The target was a cell wall hydrolase from Clostridia, possibly a single domain of it: MNTTKAALSEQDIPMPVDEYEVLCKIVQAEAGNQDEKGKLLVANVVLNRVEHHVFPDTVTDVVFQDNGGVTQFAPTKNGAYTKSEVTIETMQAVNRALAGEDVSEGALYFKAGTENTWGNHEYLFSHGNHVFFK

The starting design was an 84-residue minibinder: QAASSRILELPLPGGRIMRVRVPDPEVASEEELERALAEGLEELSRLRGAVSAEEDRMRIERARIRLMAVFLEAMERLERRRRQ

A model of the two together, with the target as the first chain:
């Protein structure tokens, strides 16, 4: 039973531990005060970027991307990333995203607040304190 | 005897390694897993209170994330065992 029983989470969530830590930390920093869906949505955006050709192809590079001095995730520069303390709830939401649950409608961006316009980006929806775009 | 139990090694500040035995989810009780996790989290909380450098606090947070991730996976395995 022991070594021949593949754990579902080991096989269904194949991510290097360092990448998993970055994903958990950024979701906690951006959405620690949001409900489980709000956390799942932020994880979805990060993973959607990893899969999209205009973004870097690792979680670490997506999260720490600095396009000509413009930080993509403010918590990486304002101390919130370093100070975030990952909760079980955040980790569970990240695990749902890694298992393939995507409720983001393909979102590639989000912003804090309620404003539903942003340049040429397509507004998708709002949830909690965030507004999601393509 | 505990061939499928594993030792989780967590790097800590000062070059120390924290070693945590993870009860085998195929035979352990939920209480055993919860107790082992709680003991590890309590120790990491104590160590976090003893350091002030941001780098050291980050290393302890990384250890905490790894501990929690391993135990969440173990709890999921236990849940699958109970459903079968």
């Amino acid at each position: 039973m022991n070594t021949t029983k593949a754990a579902l989470s080991e096989q269904d969530i194949p991510m290097p531990v360092d990448e998993y830590e970055v994903l958990c930390k950024i979701v906690q920093a951006e959405a620690g005060n949001q409900d489980e869906k709000g956390k799942l949505l932020v994880a979805n955006v990060v993973l959607n970027r990893v899969e999209h050709h205009v973004f870097p192809d690792t979680v670490t590079d997506v999260v720490f991307q600095d396009n000509g001095g413009v930080t993509q995730f403010a918590p990486t520069k304002n101390g919130a990333y370093t100070k975030s303390e990952v909760t079980i709830e955040t980790m569970q939401a990240v695990n749902r995203a890694l298992a393939g649950e995507d409720v983001s409608e393909g979102a590639l961006y989000f912003k804090a607040g309620t404003e539903n316009t942003w340049g040429n980006h397509e507004y998708l929806f709002s949830h909690g304190n965030h507004v999601f775009f393509k | 005897q505990a061939a499928s139990s594993r030792i989780l090694e967590l790097p800590l500040p000062g070059g120390r390694i924290m070693r945590v035995r993870v009860p085998d989810p195929e035979v352990a009780s939920e209480e055993e897993l919860e107790r082992a996790l709680a003991e590890g989290l309590e120790e990491l909380s104590r160590l976090r209170g003893a350091v002030s450098a941001e780098e050291d606090r980050m290393r302890i947070e990384r250890a905490r994330i790894r501990l929690m991730a391993v135990f969440l996976e173990a709890m999921e395995r236990l849940e699958r065992r109970r459903r079968q």

The site comprised the target's helical residues V17, Y20, E21, K25, T82, I88, M91, Q92 and N95, bordered by loops at Q11 to I13 and S84 to V86. The binder lay across it with its second helix, from E54 against target T82 to E73 against target E10. All structures and outcomes here were computed, and no affinity measurement supports them. Each trial was built on the best design so far, the current lead, and compared with it.

Trial 1, E61Q, strongly underperformed in silico. Binder E61, in the second helix, had rested against target K25 and hydrogen-bonded to the backbone of V86. Glutamine kept the K25 contact and added a hydrogen bond to it, but its backbone partner became S84. The binder shifted, and its M58 lost touch with K25. The charged carboxylate may have held the V86 backbone in a way the neutral amide could not.

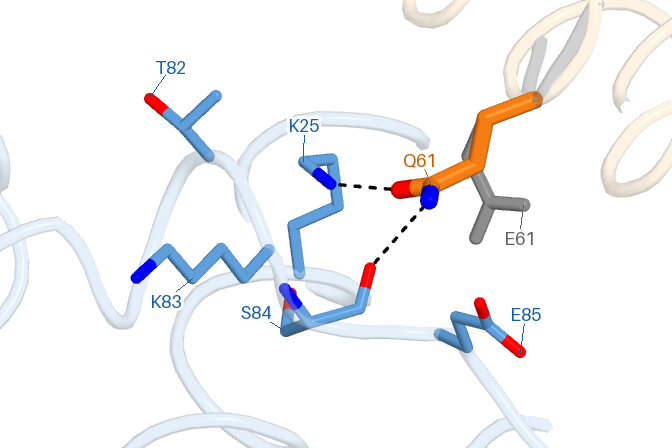
E61Q near target K25, S84 and E85, with the old binder laid onto the new pose, the old side chain gray, the new one orange and target residues blue. Dashes in these pictures mark polar contacts in a single prediction; the discussion ignores those that don't recur across predictions.

In trial 2, A3P was predicted to be neutral and was not kept. Neither alanine nor proline made lasting target contact from this loop near the binder's N-terminus, although the pose moved.

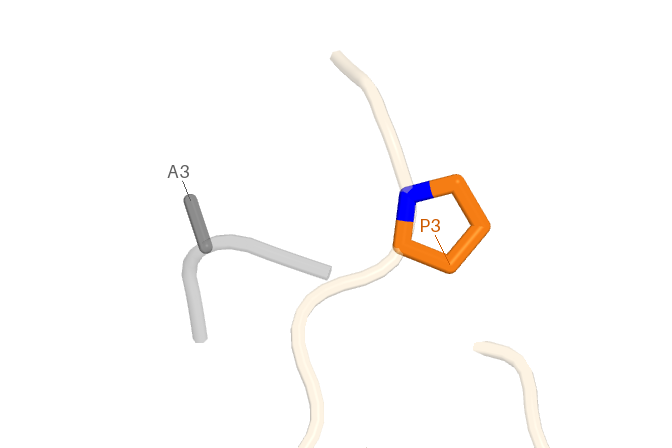
A3P, with the old binder laid onto the new pose and no target residue close enough to draw.

Trial 3 combined M68D and R77L, both in the second helix, and was heavily disfavored by the calculation. Binder M68 had lain against target T87, I88 and M91, while R77 only grazed E10. The variant could not be placed reliably. Burying an aspartate on a largely hydrophobic patch was the likelier cause, but the mutations were not tested separately.

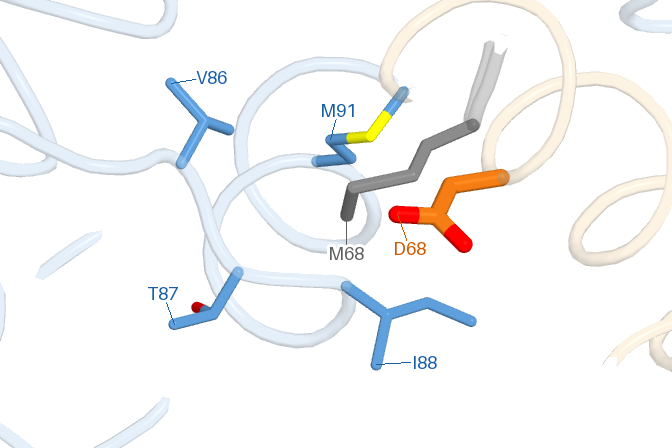
M68D beside target V86, T87, I88 and M91.

With E76D in trial 4, predicted binding was essentially unchanged, and the current lead stayed. Neither acid engaged the target steadily from this part of the second helix, so shortening the side chain apparently cost little.

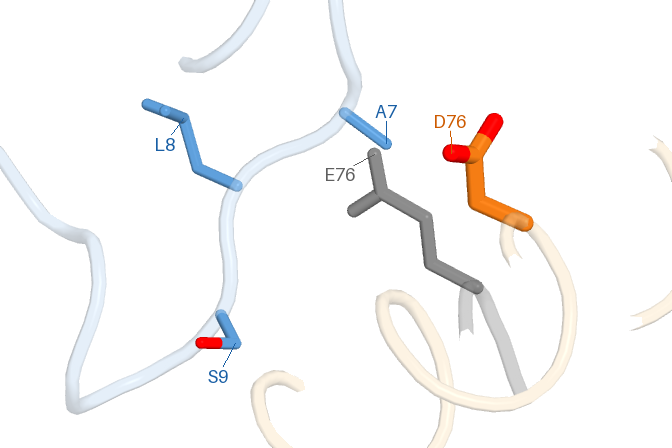
E76D near target A7, L8 and S9.

Trial 5 paired E61D with I65R and ranked far worse, leaving the binding mode uncertain. Binder I65 had sat in the middle of the interface, among target Y20, E21, K25 and V86. Arginine brought a long, charged side chain to that spot, while aspartate kept the charge of E61 but shortened its reach toward the V86 backbone. Either could have been responsible.

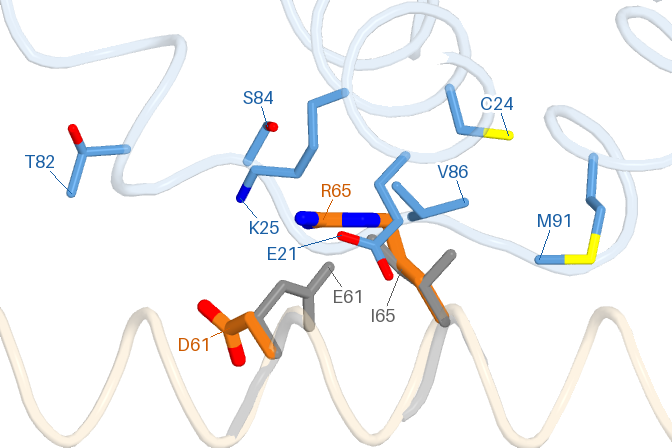
I65R and E61D near target E21, K25, S84 and V86, with the variant laid onto the earlier design's pose.

R62T and L72F, made together in trial 6, were predicted to be highly deleterious. In the second helix, R62 had leaned on target E21, and L72 on I88 and M91. No dependable complex emerged. Threonine removed a positive charge beside an acid and is a poorer helix former, and phenylalanine may have been too bulky, but their effects could not be separated.

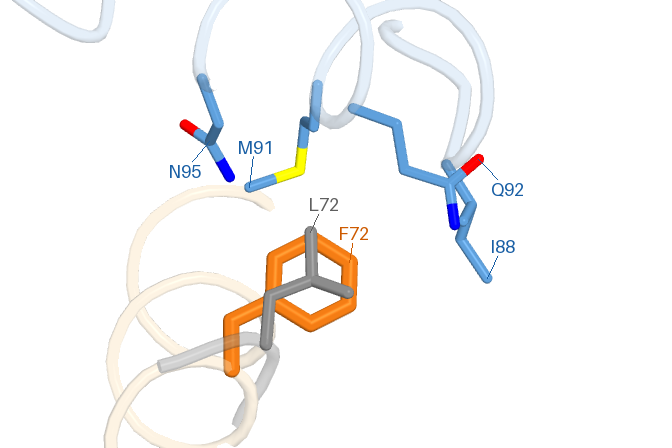
L72F beside target I88, M91, Q92 and N95.

Trial 7 made the single mutation I65N, and predicted binding was sharply reduced, with no well-defined placement of the binder. Asparagine is close to isoleucine in size but polar. It was probably a poor cover for the ring of target Y20 and the side chain of V86.

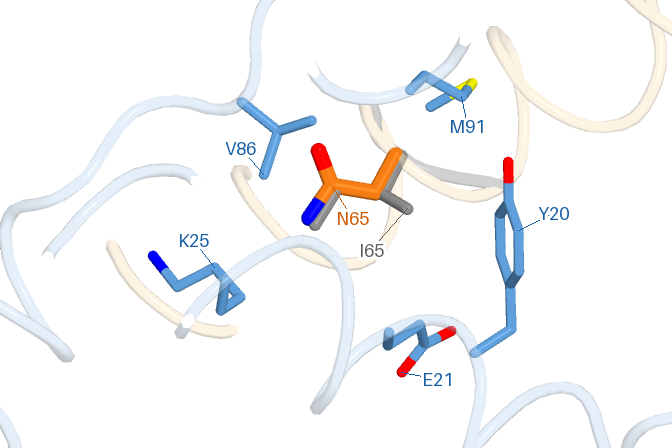
I65N among target Y20, E21, K25, V86 and M91, with the variant laid onto the earlier design's pose.

In trial 8, E73T outperformed the starting design in silico and became the current lead. Binder E73 had touched target E10, whereas threonine had no persistent partner. The gain plausibly came from removing a negative charge next to an acidic stretch of the target.

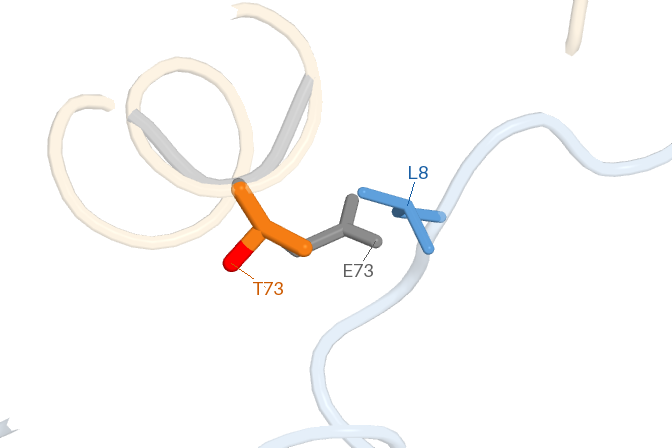
E73T near target L8, with the old binder laid onto the new pose.

Trial 9, I65E, ranked far below the current lead. Isoleucine had contacted target Y20, K25 and V86, and with glutamate the binder found no convincing position. The nearby lysine was seemingly no compensation for placing a charge against nonpolar surface, in keeping with the asparagine result.

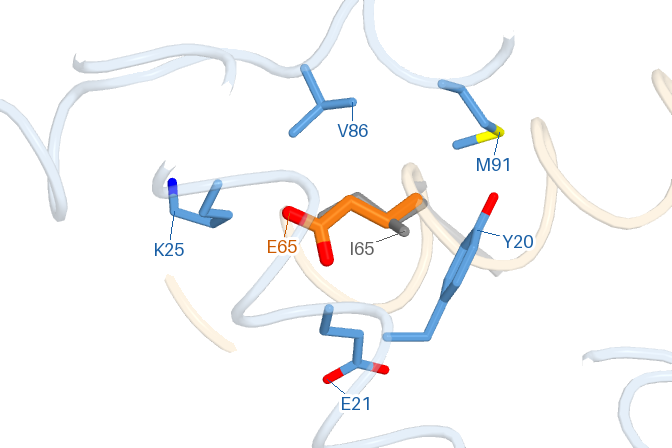
I65E among target Y20, E21, K25, V86 and M91, with the variant laid onto the earlier design's pose.

Trial 10 introduced R59E and T73R, which together were favored by the calculation and carried forward. Position 59, in the second helix, had no regular target contact before or after. R73 reached where threonine had not, hydrogen-bonding to the backbone of target Q11 and lying against D12. Binder M68 also gained contact with V86. A long, positive side chain beside an acidic loop was the more obvious explanation, though R59E may have contributed.

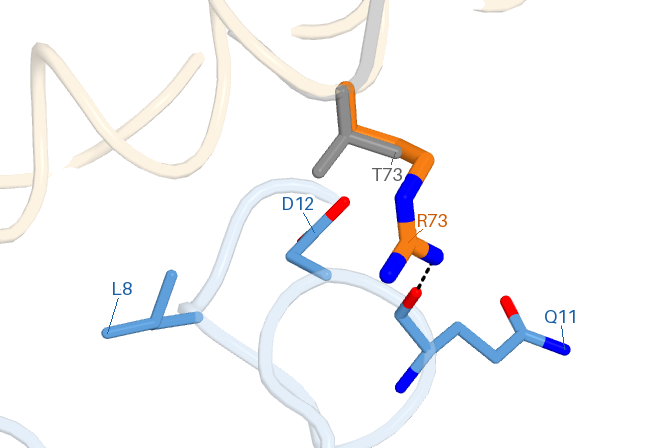
T73R beside target L8, Q11 and D12.

S4G, in trial 11, ranked about level with the current lead and was dropped. This N-terminal loop position stayed clear of the target with either residue. Binder R64 picked up a contact with target E85, to no evident benefit.

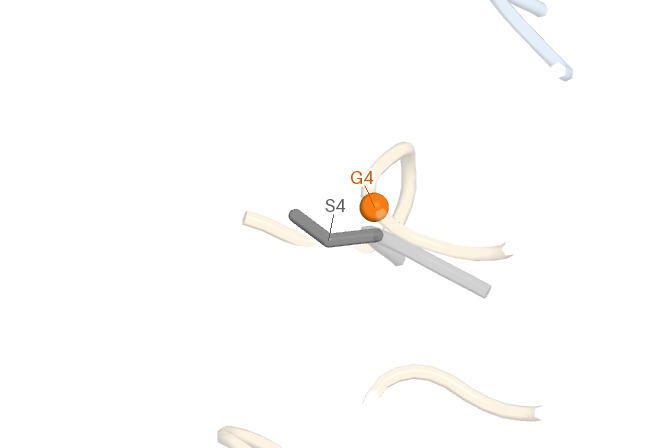
S4G, with no target residue close enough to draw.

Trial 12 combined R48Y with R73K and underperformed in silico. In the current lead, R48 reached from the first helix to form a salt bridge with target E85, and tyrosine lost that contact. K73 still touched D12 but lacked the hydrogen bond to the Q11 backbone, and binder M68 parted from V86. Each mutation removed a polar interaction, so neither could be singled out.

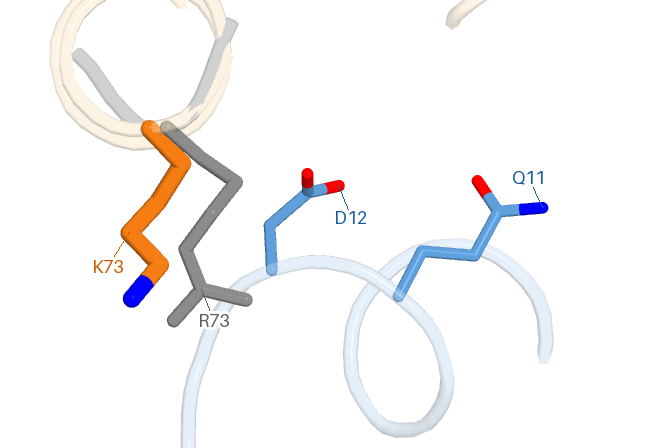
R73K beside target Q11 and D12.

In trial 13, M68L was predicted to be deleterious. Leucine retained methionine's contacts with target I88 and M91 but missed V86, and binder L72 lost its contact with Q92. Hydrophobicity alone appeared insufficient here, and the longer, unbranched methionine probably spanned the patch better.

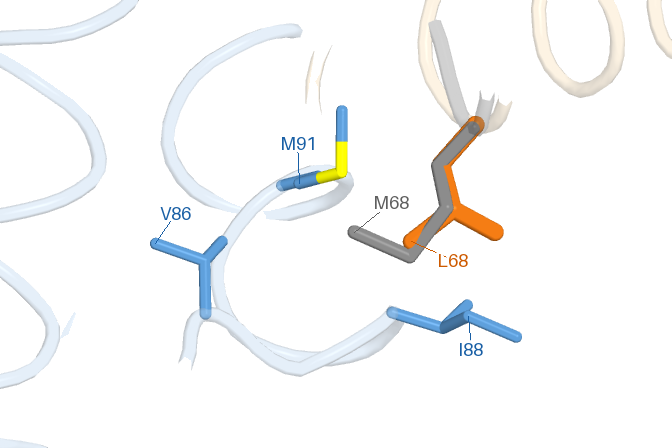
M68L beside target V86, I88 and M91.

With E61R and R66N in trial 14, predicted binding was greatly reduced, and the complex could not be modelled with confidence. Binder E61 had hydrogen-bonded to the V86 backbone, while R66, also in the second helix, had contacted target L8 and V17 and formed a salt bridge with E21. Arginine at 61 reversed the charge near target K25, and asparagine at 66 gave up both length and charge. Either might explain the loss.

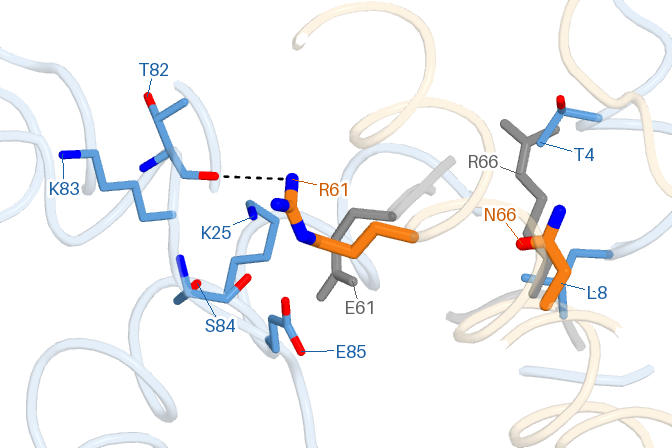
E61R and R66N, with target L8, K25, T82, S84 and E85 among the residues drawn.

Trial 15, F71M, was predicted to be beneficial and became the current lead. Neither side chain made sustained contact with the target from this position in the second helix, so the contacts did not explain the gain.

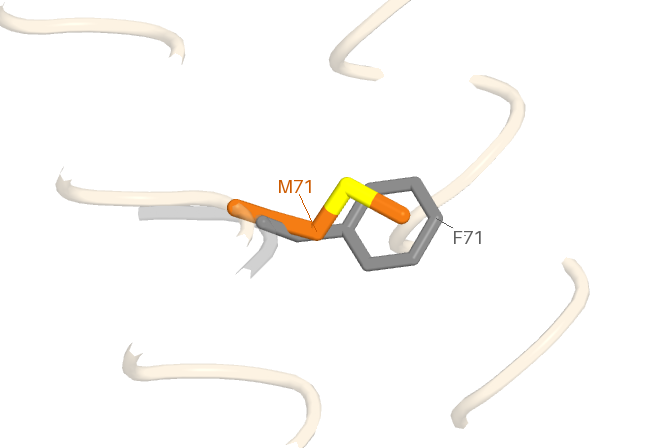
F71M, with no target residue close enough to draw.

In trial 16, R48H ranked worse and was not kept. Histidine, shorter and mostly uncharged, lost the salt bridge to target E85. Binder E61 also lost contact with E85, and M68 exchanged V86 for T87. This single mutation suggested that the arginine helped seat the binder against that loop, consistent with the trial containing R48Y.

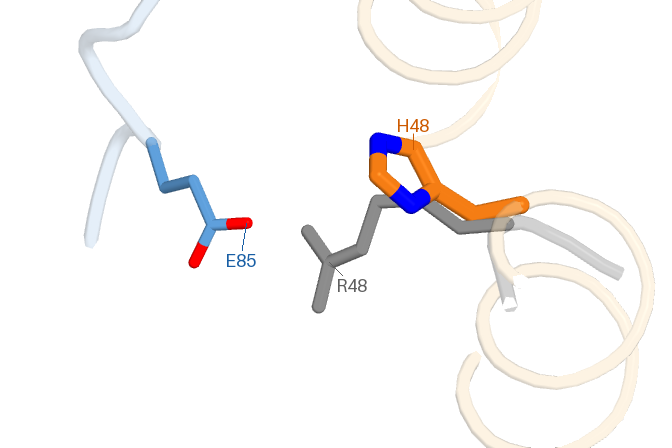
R48H near target E85.

The best design overall came from trial 15. It carried R59E, F71M and E73R (by way of threonine), ranked far better than the start and had a confidently predicted interface: QAASSRILELPLPGGRIMRVRVPDPEVASEEELERALAEGLEELSRLRGAVSAEEDRMEIERARIRLMAVMLRAMERLERRRRQ

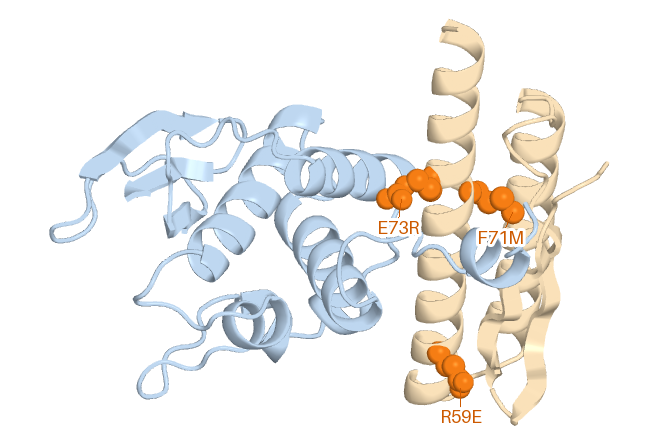
The whole final complex, with the target pale blue, the binder pale orange and the side chains that differ from the start as orange spheres.

The predictions for this target favored a helix with a hydrophobic center and suitably charged edges. Binder I65 covered target Y20, V86 and M91 and also touched E21 and K25, and every polar or charged replacement tried there fared badly. Methionine was preferred to leucine at 68, against V86, I88 and M91. A69 and L72 completed this nonpolar face, though neither was varied alone.

At the edges, the calculations favored glutamate at binder position 61, hydrogen-bonded to the V86 backbone, and arginine at 48, paired with target E85. Beside target D12, which also formed a salt bridge with binder R6, they favored removing the acid at 73, and the best design had arginine there. R62 and R66, near target E21 and V17, seemed worth keeping, although they were changed only in paired mutations. The substitutions at binder positions 3, 4 and 76 made little difference. On these predictions, the things to avoid are polar groups in the hydrophobic center, an acid facing the target's E10 to D12 stretch, and the loss of either E61 or R48.